User: The site on this target, a corrinoid protein from Methanonatronarchaeia (possibly one domain of it), poses a mixed problem. Helices offer a long greasy surface, with Phe55, Leu62 and Leu65 toward one end, Met48, Val72, Val76, Ile109 and Leu112 in the middle, and Val37, Ile40 and Ile83 toward the other end. Charges lie around it: Glu49, Asp70, Glu198 and Asp199 are acidic, Lys201 basic. A binder has to cover the grease and still suit the charges.
Target sequence: MSKEEQIEEIKNAILDIDPDALTGAAREYVDDGHDGVDAISNGITPAMEELGDLFDKGQVFLPQLMTIGDGVQDAVEILMENIEGEQEEKDLVVIGTVEGDVHDIGKNIVALLLKVQGFDVIDLGRDVPLEEFIEATEENGPAIVGSSALMTTTRPNMEEIEKMLKDAGLRDKVKTMVGGAPVTKKYAEKIGADAYAEDAKEAVETAQEIVAK
Starting 75-residue minibinder: SPEEEDYELFKEFMRELMRLLSLLERGEYTEEILEEILRRMASLISRVEDPEIKDLMEKFYFLATIAVYVYVNYQ

Predicted starting complex, target first:
């Protein structure tokens, strides 16, 4: 099957609201050595634009969009996993959304863009018990531990991570980076974090600056 | 009602998504315009209360952000 035929399969899976076909087609496309960028720009985005138009016209409905949603995220992650070239020595980032916080939108974007920019990433997920940040740091020796909080009620957990790293004797071995809507540069400085990022682009740039030093 | 407001916010989000993807496809953008659209999409997500609708918007926002990255860096 040609690259163009596989891109068409990706598009058809989206329009047919078939998440398993979508992730399967994305996996096959990448496994055949095709450029994931082309599948994003010529498959995913045109199909999603068409799907959105069908929704606007009342020919596709919210439940169908919900059905395909996980598939779209998964397919994008699959298609992007081979964008960077060879895997030489890579700086490692541990990242997660703090305990009590189930928001992971910004963290997922950061994690993917870091991978694309040549980092190794250990993604702890969301609602992460704070001990897991410490354990991952101790076990893996990352250059950066990143935490995200999207609520003022979970933001104090970022300060606790600083304390726990210090108590474990790890704080001087790692740089910490914090982000999320309620997190400001002033708050990052207050809790002793090494870096603050306002958005995913800034997070990647800051990570690059940290490891270049 | 909260359900009707969330659905209207979702519809507005989808129109912003379609606008973003159309601009990318046609090459008719600056990074400022794309960032403005992404900020509006994020704002709409923050206003939705229904967790299932919010979760879906976040998945499509993920796509939108990656699409911008792809078009800006590889086109």
């Amino acid at each position: 099957m040609s690259k163009e035929e596989q891109i068409e399969e990706i598009k058809n899976a989206i329009l047919d609201i078939d998440p398993d076909a979508l992730t399967g087609a994305a996996r096959e496309y990448v496994d055949d050595g095709h450029d994931g960028v082309d599948a994003i720009s010529n498959g995913i985005t045109p199909a999603m634009e068409e799907l959105g138009d069908l929704f606007d016209k009342g020919q596709v409905f919210l439940p169908q969009l919900m059905t395909i949603g996980d598939g779209v995220q998964d397919a994008v992650e699959i298609l992007m996993e081979n964008i960077e070239g060879e895997q030489e020595e890579k700086d490692l980032v541990v990242i997660g959304t703090v305990e009590g916080d189930v928001h992971d939108i910004g963290k997922n974007i950061v994690a993917l863009l870091l991978k694309v920019q040549g980092f190794d990433v250990i993604d702890l997920g969301r609602d992460v018990p704070l001990e897991e940040f410490i354990e991952a740091t101790e076990e893996n020796g990352p250059a950066i531990v990143g935490s995200s909080a999207l609520m003022t009620t979970t933001r104090p957990n970022m300060e606790e991570i600083e304390k726990m790293l210090k108590d474990a004797g790890l704080r001087d071995k790692v740089k910490t980076m914090v982000g999320g809507a309620p997190v400001t540069k002033k708050y990052a400085e207050k809790i002793g974090a090494d870096a603050y990022a306002e958005d995913a682009k800034e997070a990647v740039e800051t990570a690059q600056e940290i490891v270049a030093k | 009602s909260p359900e009707e407001e969330d659905y209207e916010l979702f519809k507005e989000f989808m129109r912003e998504l379609m606008r973003l993807l159309s601009l990318l496809e046609r090459g008719e953008y600056t990074e400022e315009i794309l960032e403005e659209i992404l900020r509006r999409m994020a704002s709409l997500i923050s206003r939705v209360e229904d967790p299932e609708i919010k979760d879906l918007m976040e998945k499509f926002y993920f796509l939108a952000t990656i699409a911008v990255y792809v078009y800006v860096n590889y086109q």
How does it sit there?

Advisor: Its helix 1 places Tyr7 and Phe10 on Phe55 and Leu62. Helix 3 does most of the work: Phe62, Leu63, Ile66 and Tyr69 cover the greasy middle, and Lys59 forms a salt bridge with the target's Asp70. Nothing here has been made or tested in a laboratory; the structures and the outcomes are all computed.

User: Round 1 combines S22K + E58L + T65W + Y74W. Position 22 is on helix 1, the others on helix 3. What happens?

Advisor: The prediction shows no real change, so the starting design remains the best design so far. Lys22 now reaches the target's Glu49, and Trp65 spreads from Ile109 to Asp199, Ala200 and Lys201. Leu58 stays on Ile105, as Glu58 did, but Trp74 keeps Val37 and loses Ile83. Ile66 and Tyr69 each drop a contact too, so the gains and losses may offset each other.

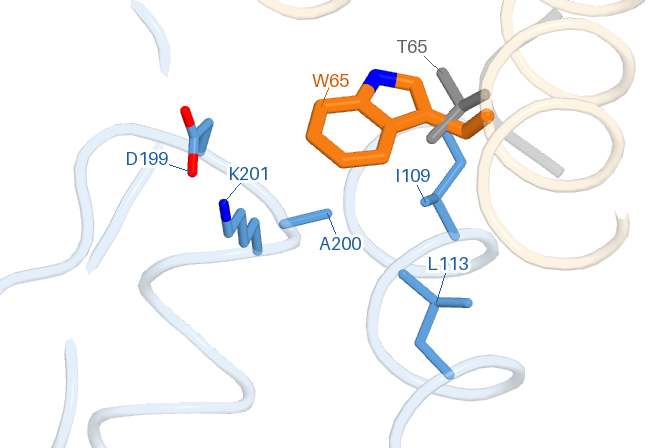
Close-up of T65W, with the old side chain gray, the new one orange and the target's Ile109, Leu113, Asp199, Ala200 and Lys201 blue. Only one of the repeated predictions is pictured each time, with dashes for its possible hydrogen bonds; a bond that most other predictions lack is treated as absent in the text.

User: Round 2 is a single substitution, F62Y, in the middle of helix 3. Does an added hydroxyl matter among greasy neighbors?

Advisor: Hardly: the variant comes out level, and Phe62 stays. Tyr62 touches the same target residues as before: Gln73, Val76, Glu77, Asn108, Ile109 and Leu112. Only Ile66's contact with Leu113 goes. The aromatic ring is kept, which probably matters more here than the hydroxyl.

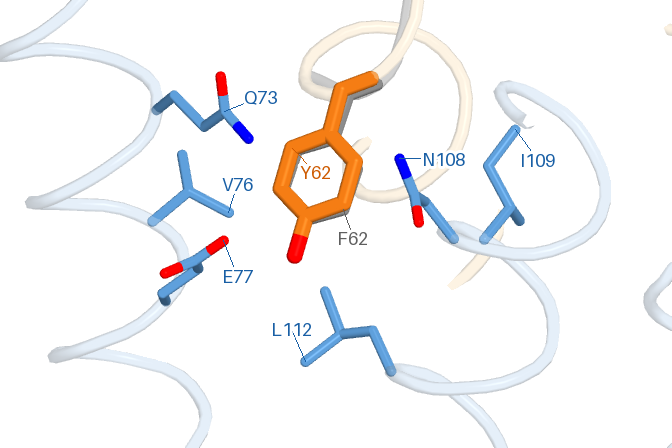
Close-up of F62Y beside the target's Gln73, Val76, Glu77, Asn108, Ile109 and Leu112.

User: Round 3 makes Y7I + L21Y on helix 1 and E58W + K59R on helix 3. Arginine keeps the positive charge at 59. How does the set do?

Advisor: It comes out behind in the prediction and is dropped. Ile7 loses Phe55 and only grazes Leu62, where Tyr7 covered both. Tyr21 and Trp58 hold their old contacts, and Arg59 keeps the salt bridge with Asp70 while adding a hydrogen bond to Gln73. Farther along, Tyr71 loses its hydrogen bond to Thr45. The thinner cover at position 7 may contribute, but the four changes can't be separated.

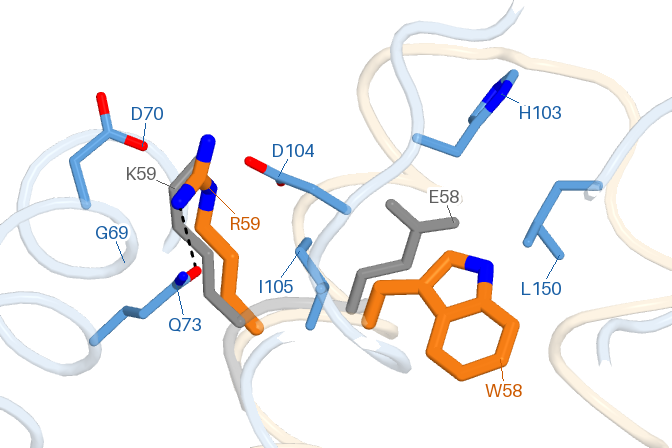
Close-up of K59R and E58W near the target's Gly69, Asp70, Gln73 and Ile105.

User: Round 4 is T65S alone, trimming a small helix 3 residue that rests on Ile109. What does that do?

Advisor: This one comes out ahead in the prediction, so Ser65 is carried forward. The contacts don't explain why. Ser65 still touches Ile109, as Thr65 did, and the only other difference looks unhelpful: the binder's Glu35 now lies near the target's Asp199, a like charge.

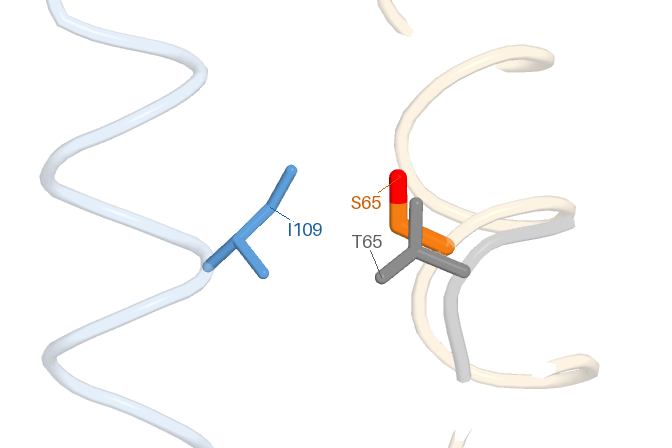
Close-up of T65S against the target's Ile109.

User: Round 5 starts from the Ser65 design and adds S22R on helix 1, E35R on helix 2, and L56A + L63F on helix 3. Two new positive charges, one smaller side chain, one larger. The result?

Advisor: Ahead again, and all four join the best design so far. Arg22 forms a salt bridge with Glu49, which Ser22 barely met. Arg35 forms one with Asp199, replacing a like-charge clash, though it also sits near Lys201. Phe63 keeps Ile44, Met48 and Val72 and adds Thr45 and Val76. Ala56 gives up Leu65 but keeps Met66. Better charge matching and a larger greasy contact both fit the gain; this round can't say which counts.

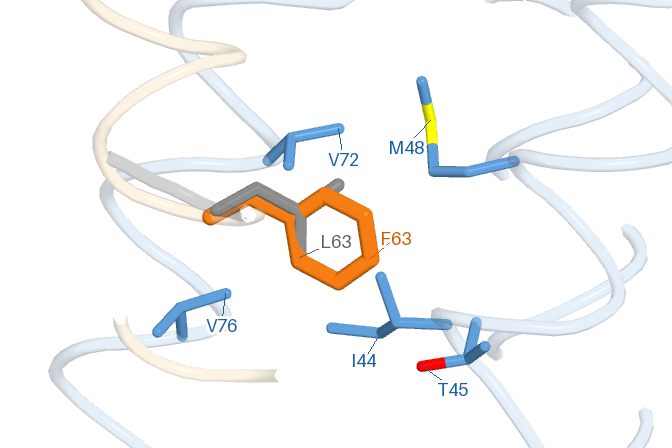
Close-up of L63F among the target's Ile44, Thr45, Met48, Val72 and Val76.

User: Round 6 tests one of those positions alone with R22D, which reverses the charge facing Glu49. Does it hurt?

Advisor: No difference worth acting on appears, and Arg22 stays. Asp22 loses both the contact and the salt bridge, leaving two acids near each other. Since the prediction hardly responds, the Arg22 salt bridge probably adds little by itself.

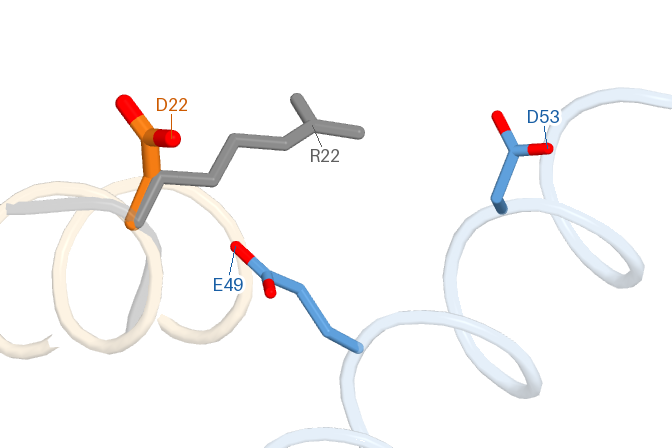
Close-up of R22D near the target's Glu49 and Asp53.

User: Round 7 makes Y7L + K11E on helix 1 and S65I + I66Y on helix 3. How does it fare?

Advisor: It falls far behind in the prediction, and none of it is kept. Leu7 loses Phe55, while Glu11 still touches it. Ile65 leaves Ile109 for Leu112 and Val116. Tyr66 gives up Leu112 and Leu113 and gains a hydrogen bond to Glu84. On helix 2, Arg35 and Arg39 lose their salt bridges with Asp199 and Glu198. Swapping greasy contact for a polar one at 66 may be part of the cost, but the blame is shared among four changes.

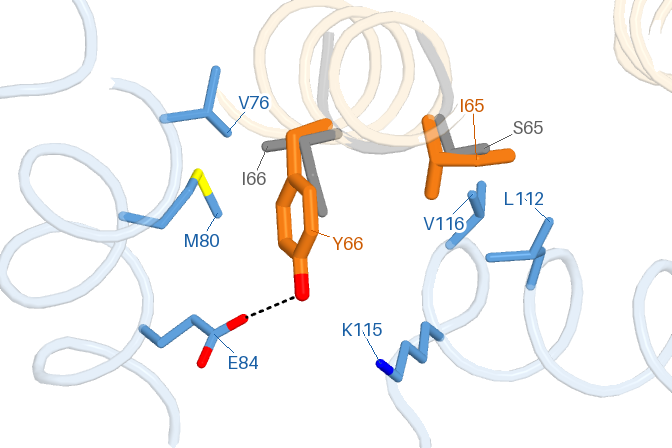
Close-up of I66Y and S65I, with the old binder laid onto the new pose, near the target's Val76, Met80, Glu84, Leu112 and Val116.

User: Round 8 is F63Y alone, in the greasy middle of helix 3. Could it do more than Phe63?

Advisor: It comes out about even, so Phe63 remains. Tyr63 keeps every contact, Ile44, Thr45, Met48, Val72 and Val76, and gains a hydrogen bond to Thr45. Arg22 loses its packing on Glu49 but not the salt bridge. As at 62, the ring appears to be the part that counts.

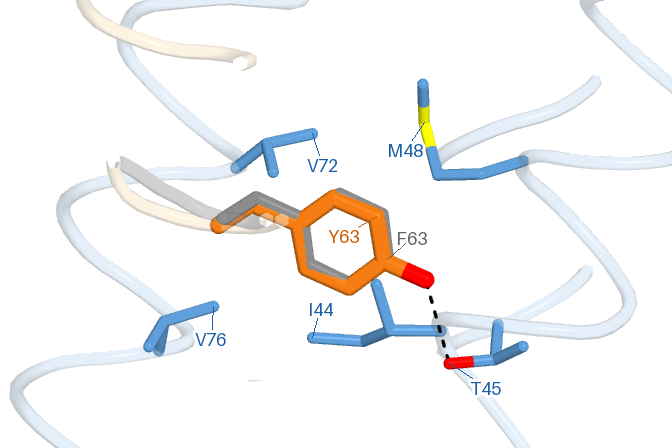
Close-up of F63Y among the target's Ile44, Thr45, Met48, Val72 and Val76.

User: Round 9 changes four helix 3 positions: K59V + F60Y + F63D + A67V. What becomes of the interface?

Advisor: The variant drops far behind in the prediction, and the model no longer settles on a way for it to dock. That leaves no new contacts to read. What was at stake is clear: Lys59's salt bridge with Asp70, Phe60's cover of Met48, Leu65, Ile68 and Gly69, and Phe63's greasy contacts. A charged aspartate among greasy residues is a likely problem, though not an isolated one.

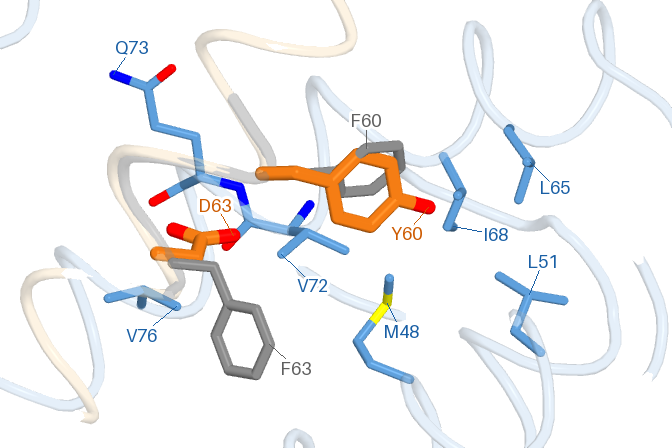
Close-up of F60Y and F63D, with the variant laid onto the earlier design's pose, near the target's Met48, Leu65, Ile68, Val72 and Val76.

User: Round 10 combines L21M on helix 1 with F62P + F63S + Y71S on helix 3. And here?

Advisor: Far behind once more; the best design so far is unchanged. Met21 holds its contacts, but Pro62 keeps only Ile109 and Ser63 only Met48. Ser71 loses Tyr71's hydrogen bond to the backbone of Ser41 and has no steady contact. Arg35 and Arg39 also lose their salt bridges. The main reason is probably the loss of large greasy side chains, and proline also tends to disturb a helix.

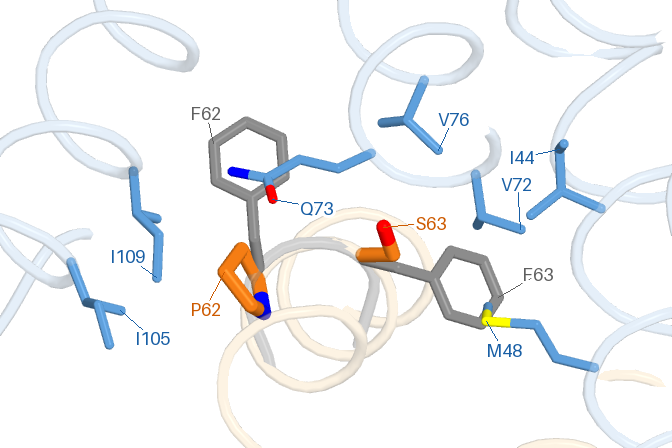
Close-up of F62P and F63S near the target's Ile44, Met48, Val72, Val76, Ile105 and Ile109.

User: Round 11 makes Y7F on helix 1 and K59E + Y61K + A67V on helix 3. Where does it land?

Advisor: Behind in the prediction, so it is set aside. Phe7 keeps both of Tyr7's contacts, and Val67 touches as little as Ala67. Glu59 trades the salt bridge with Asp70 for a like charge beside it, despite a hydrogen bond to that residue's backbone. Lys61 all but leaves Ile109, and Arg22 loses Glu49. The misplaced charge at 59 is a plausible cause, but not a proven one.

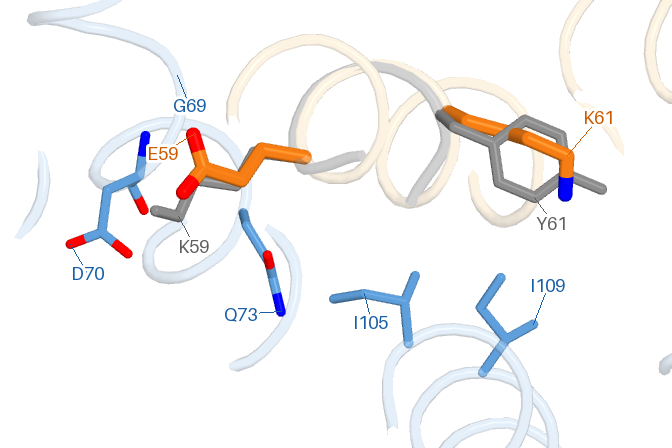
Close-up of K59E and Y61K near the target's Gly69, Asp70, Gln73, Ile105 and Ile109.

User: Round 12 looks at position 61 alone, with Y61M. Can a flexible greasy side chain replace the tyrosine?

Advisor: Not according to the prediction, where it comes out behind; Tyr61 stays. Met61 touches Ile105 instead of Ile109. One greasy contact replaces another, so the loss may come from the missing aromatic ring.

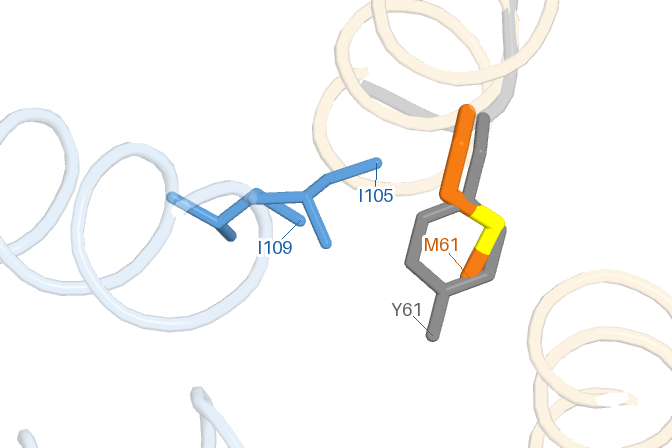
Close-up of Y61M near the target's Ile105 and Ile109.

User: Round 13 combines Y7R + F10Y on helix 1, E31N on helix 2 and F60M on helix 3. What is the verdict?

Advisor: The set comes out behind and goes no further. Arg7 barely meets Leu62 and loses Phe55. Tyr10 keeps all its contacts. Asn31 loses the salt bridge that Glu31 makes with Lys201, and Met60 holds Met48 but not Leu65, Ile68 or Gly69. Less greasy cover at 7 and 60 is a reasonable suspect, with the lost charge pair beside it.

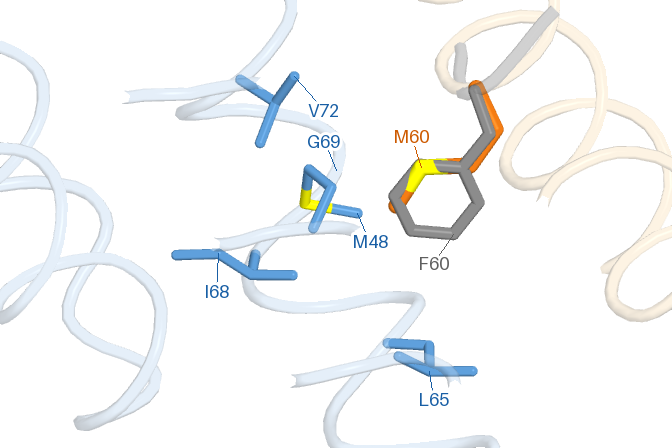
Close-up of F60M near the target's Met48, Leu65, Ile68, Gly69 and Val72.

User: Round 14 is A67Y alone. Ala67 hardly touches Ile40 and Thr45, so is there room for something bigger?

Advisor: The larger residue comes out behind in the prediction, and Ala67 stays. Tyr67 does gain contact with Ile40, Ser41 and Thr45. Meanwhile, on helix 1, Leu21 loses Met48, Arg22 loses its packing on Glu49, and Glu25 loses Thr45. The added bulk may cost more fit nearby than it gains.

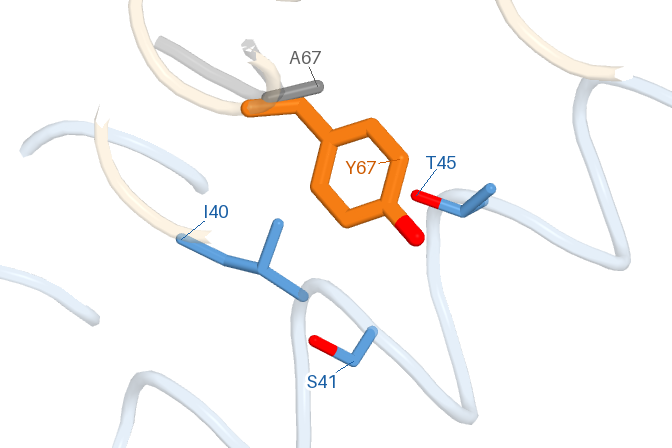
Close-up of A67Y against the target's Ile40, Ser41 and Thr45.

User: Round 15 is E31D on helix 2, the same charge on a shorter side chain. Does it still serve?

Advisor: Yes, equally well: the two are level in the prediction, and Glu31 is retained. Asp31 keeps the salt bridge with Lys201 and packs against it as well. The negative charge seems to matter more than the length.

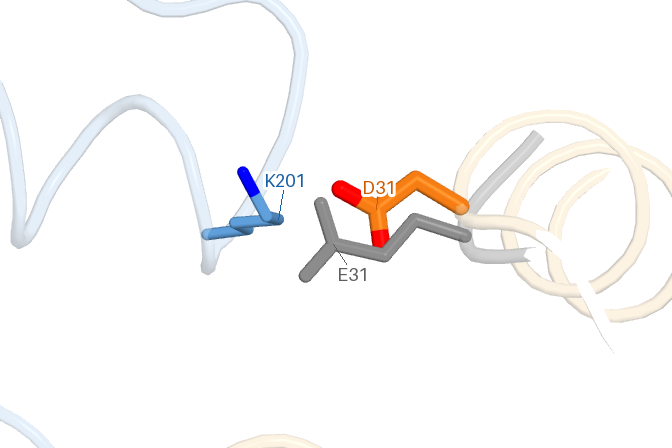
Close-up of E31D beside the target's Lys201.

User: Which design stands at the end?

Advisor: The one from round 5, which comes out ahead of the start in the prediction. It carries S22R, E35R, L56A, L63F and T65S.
Final sequence: SPEEEDYELFKEFMRELMRLLRLLERGEYTEEILREILRRMASLISRVEDPEIKDAMEKFYFFASIAVYVYVNYQ

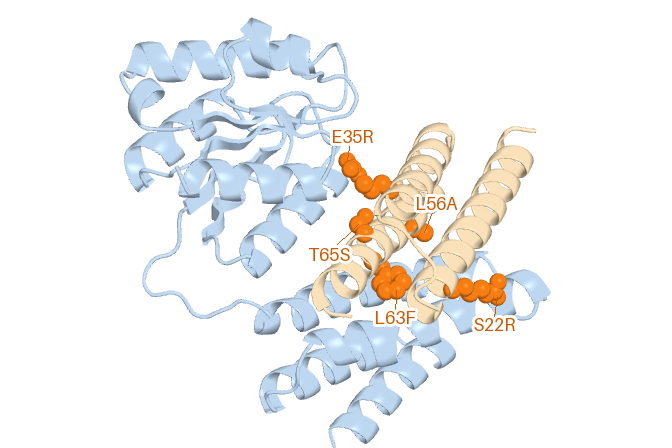
The whole final complex, target pale blue and binder pale orange, with the side chains that differ from the start as orange spheres.

User: So what does this target want from a binder?

Advisor: The predictions favor a helix 3 with a broad greasy, aromatic face. Positions 62 and 63 accept phenylalanine or tyrosine alike; sets with proline, serine or aspartate there fall far behind. Tyrosine is preferred to methionine at 61, and a small residue suits 67, where tyrosine alone costs. Serine beats threonine at 65, for reasons the contacts don't show. Keeping Phe60, Ile66 and Tyr71 looks prudent, though their replacements were only tried in sets.

On helix 1, an aromatic at 7 covers Phe55 and Leu62 best, but every change there came in a losing set. Around the edge, charge should oppose charge: positive at 59 facing Asp70 and at 35 facing Asp199, negative at 31 facing Lys201. Of these, only the swap of one acid for another at 31 was tested alone. Position 22 is forgiving, since even a reversed charge makes no clear difference. What to avoid, then, is polar or charged residues in the greasy middle, bulk at 67, and acids beside Asp70.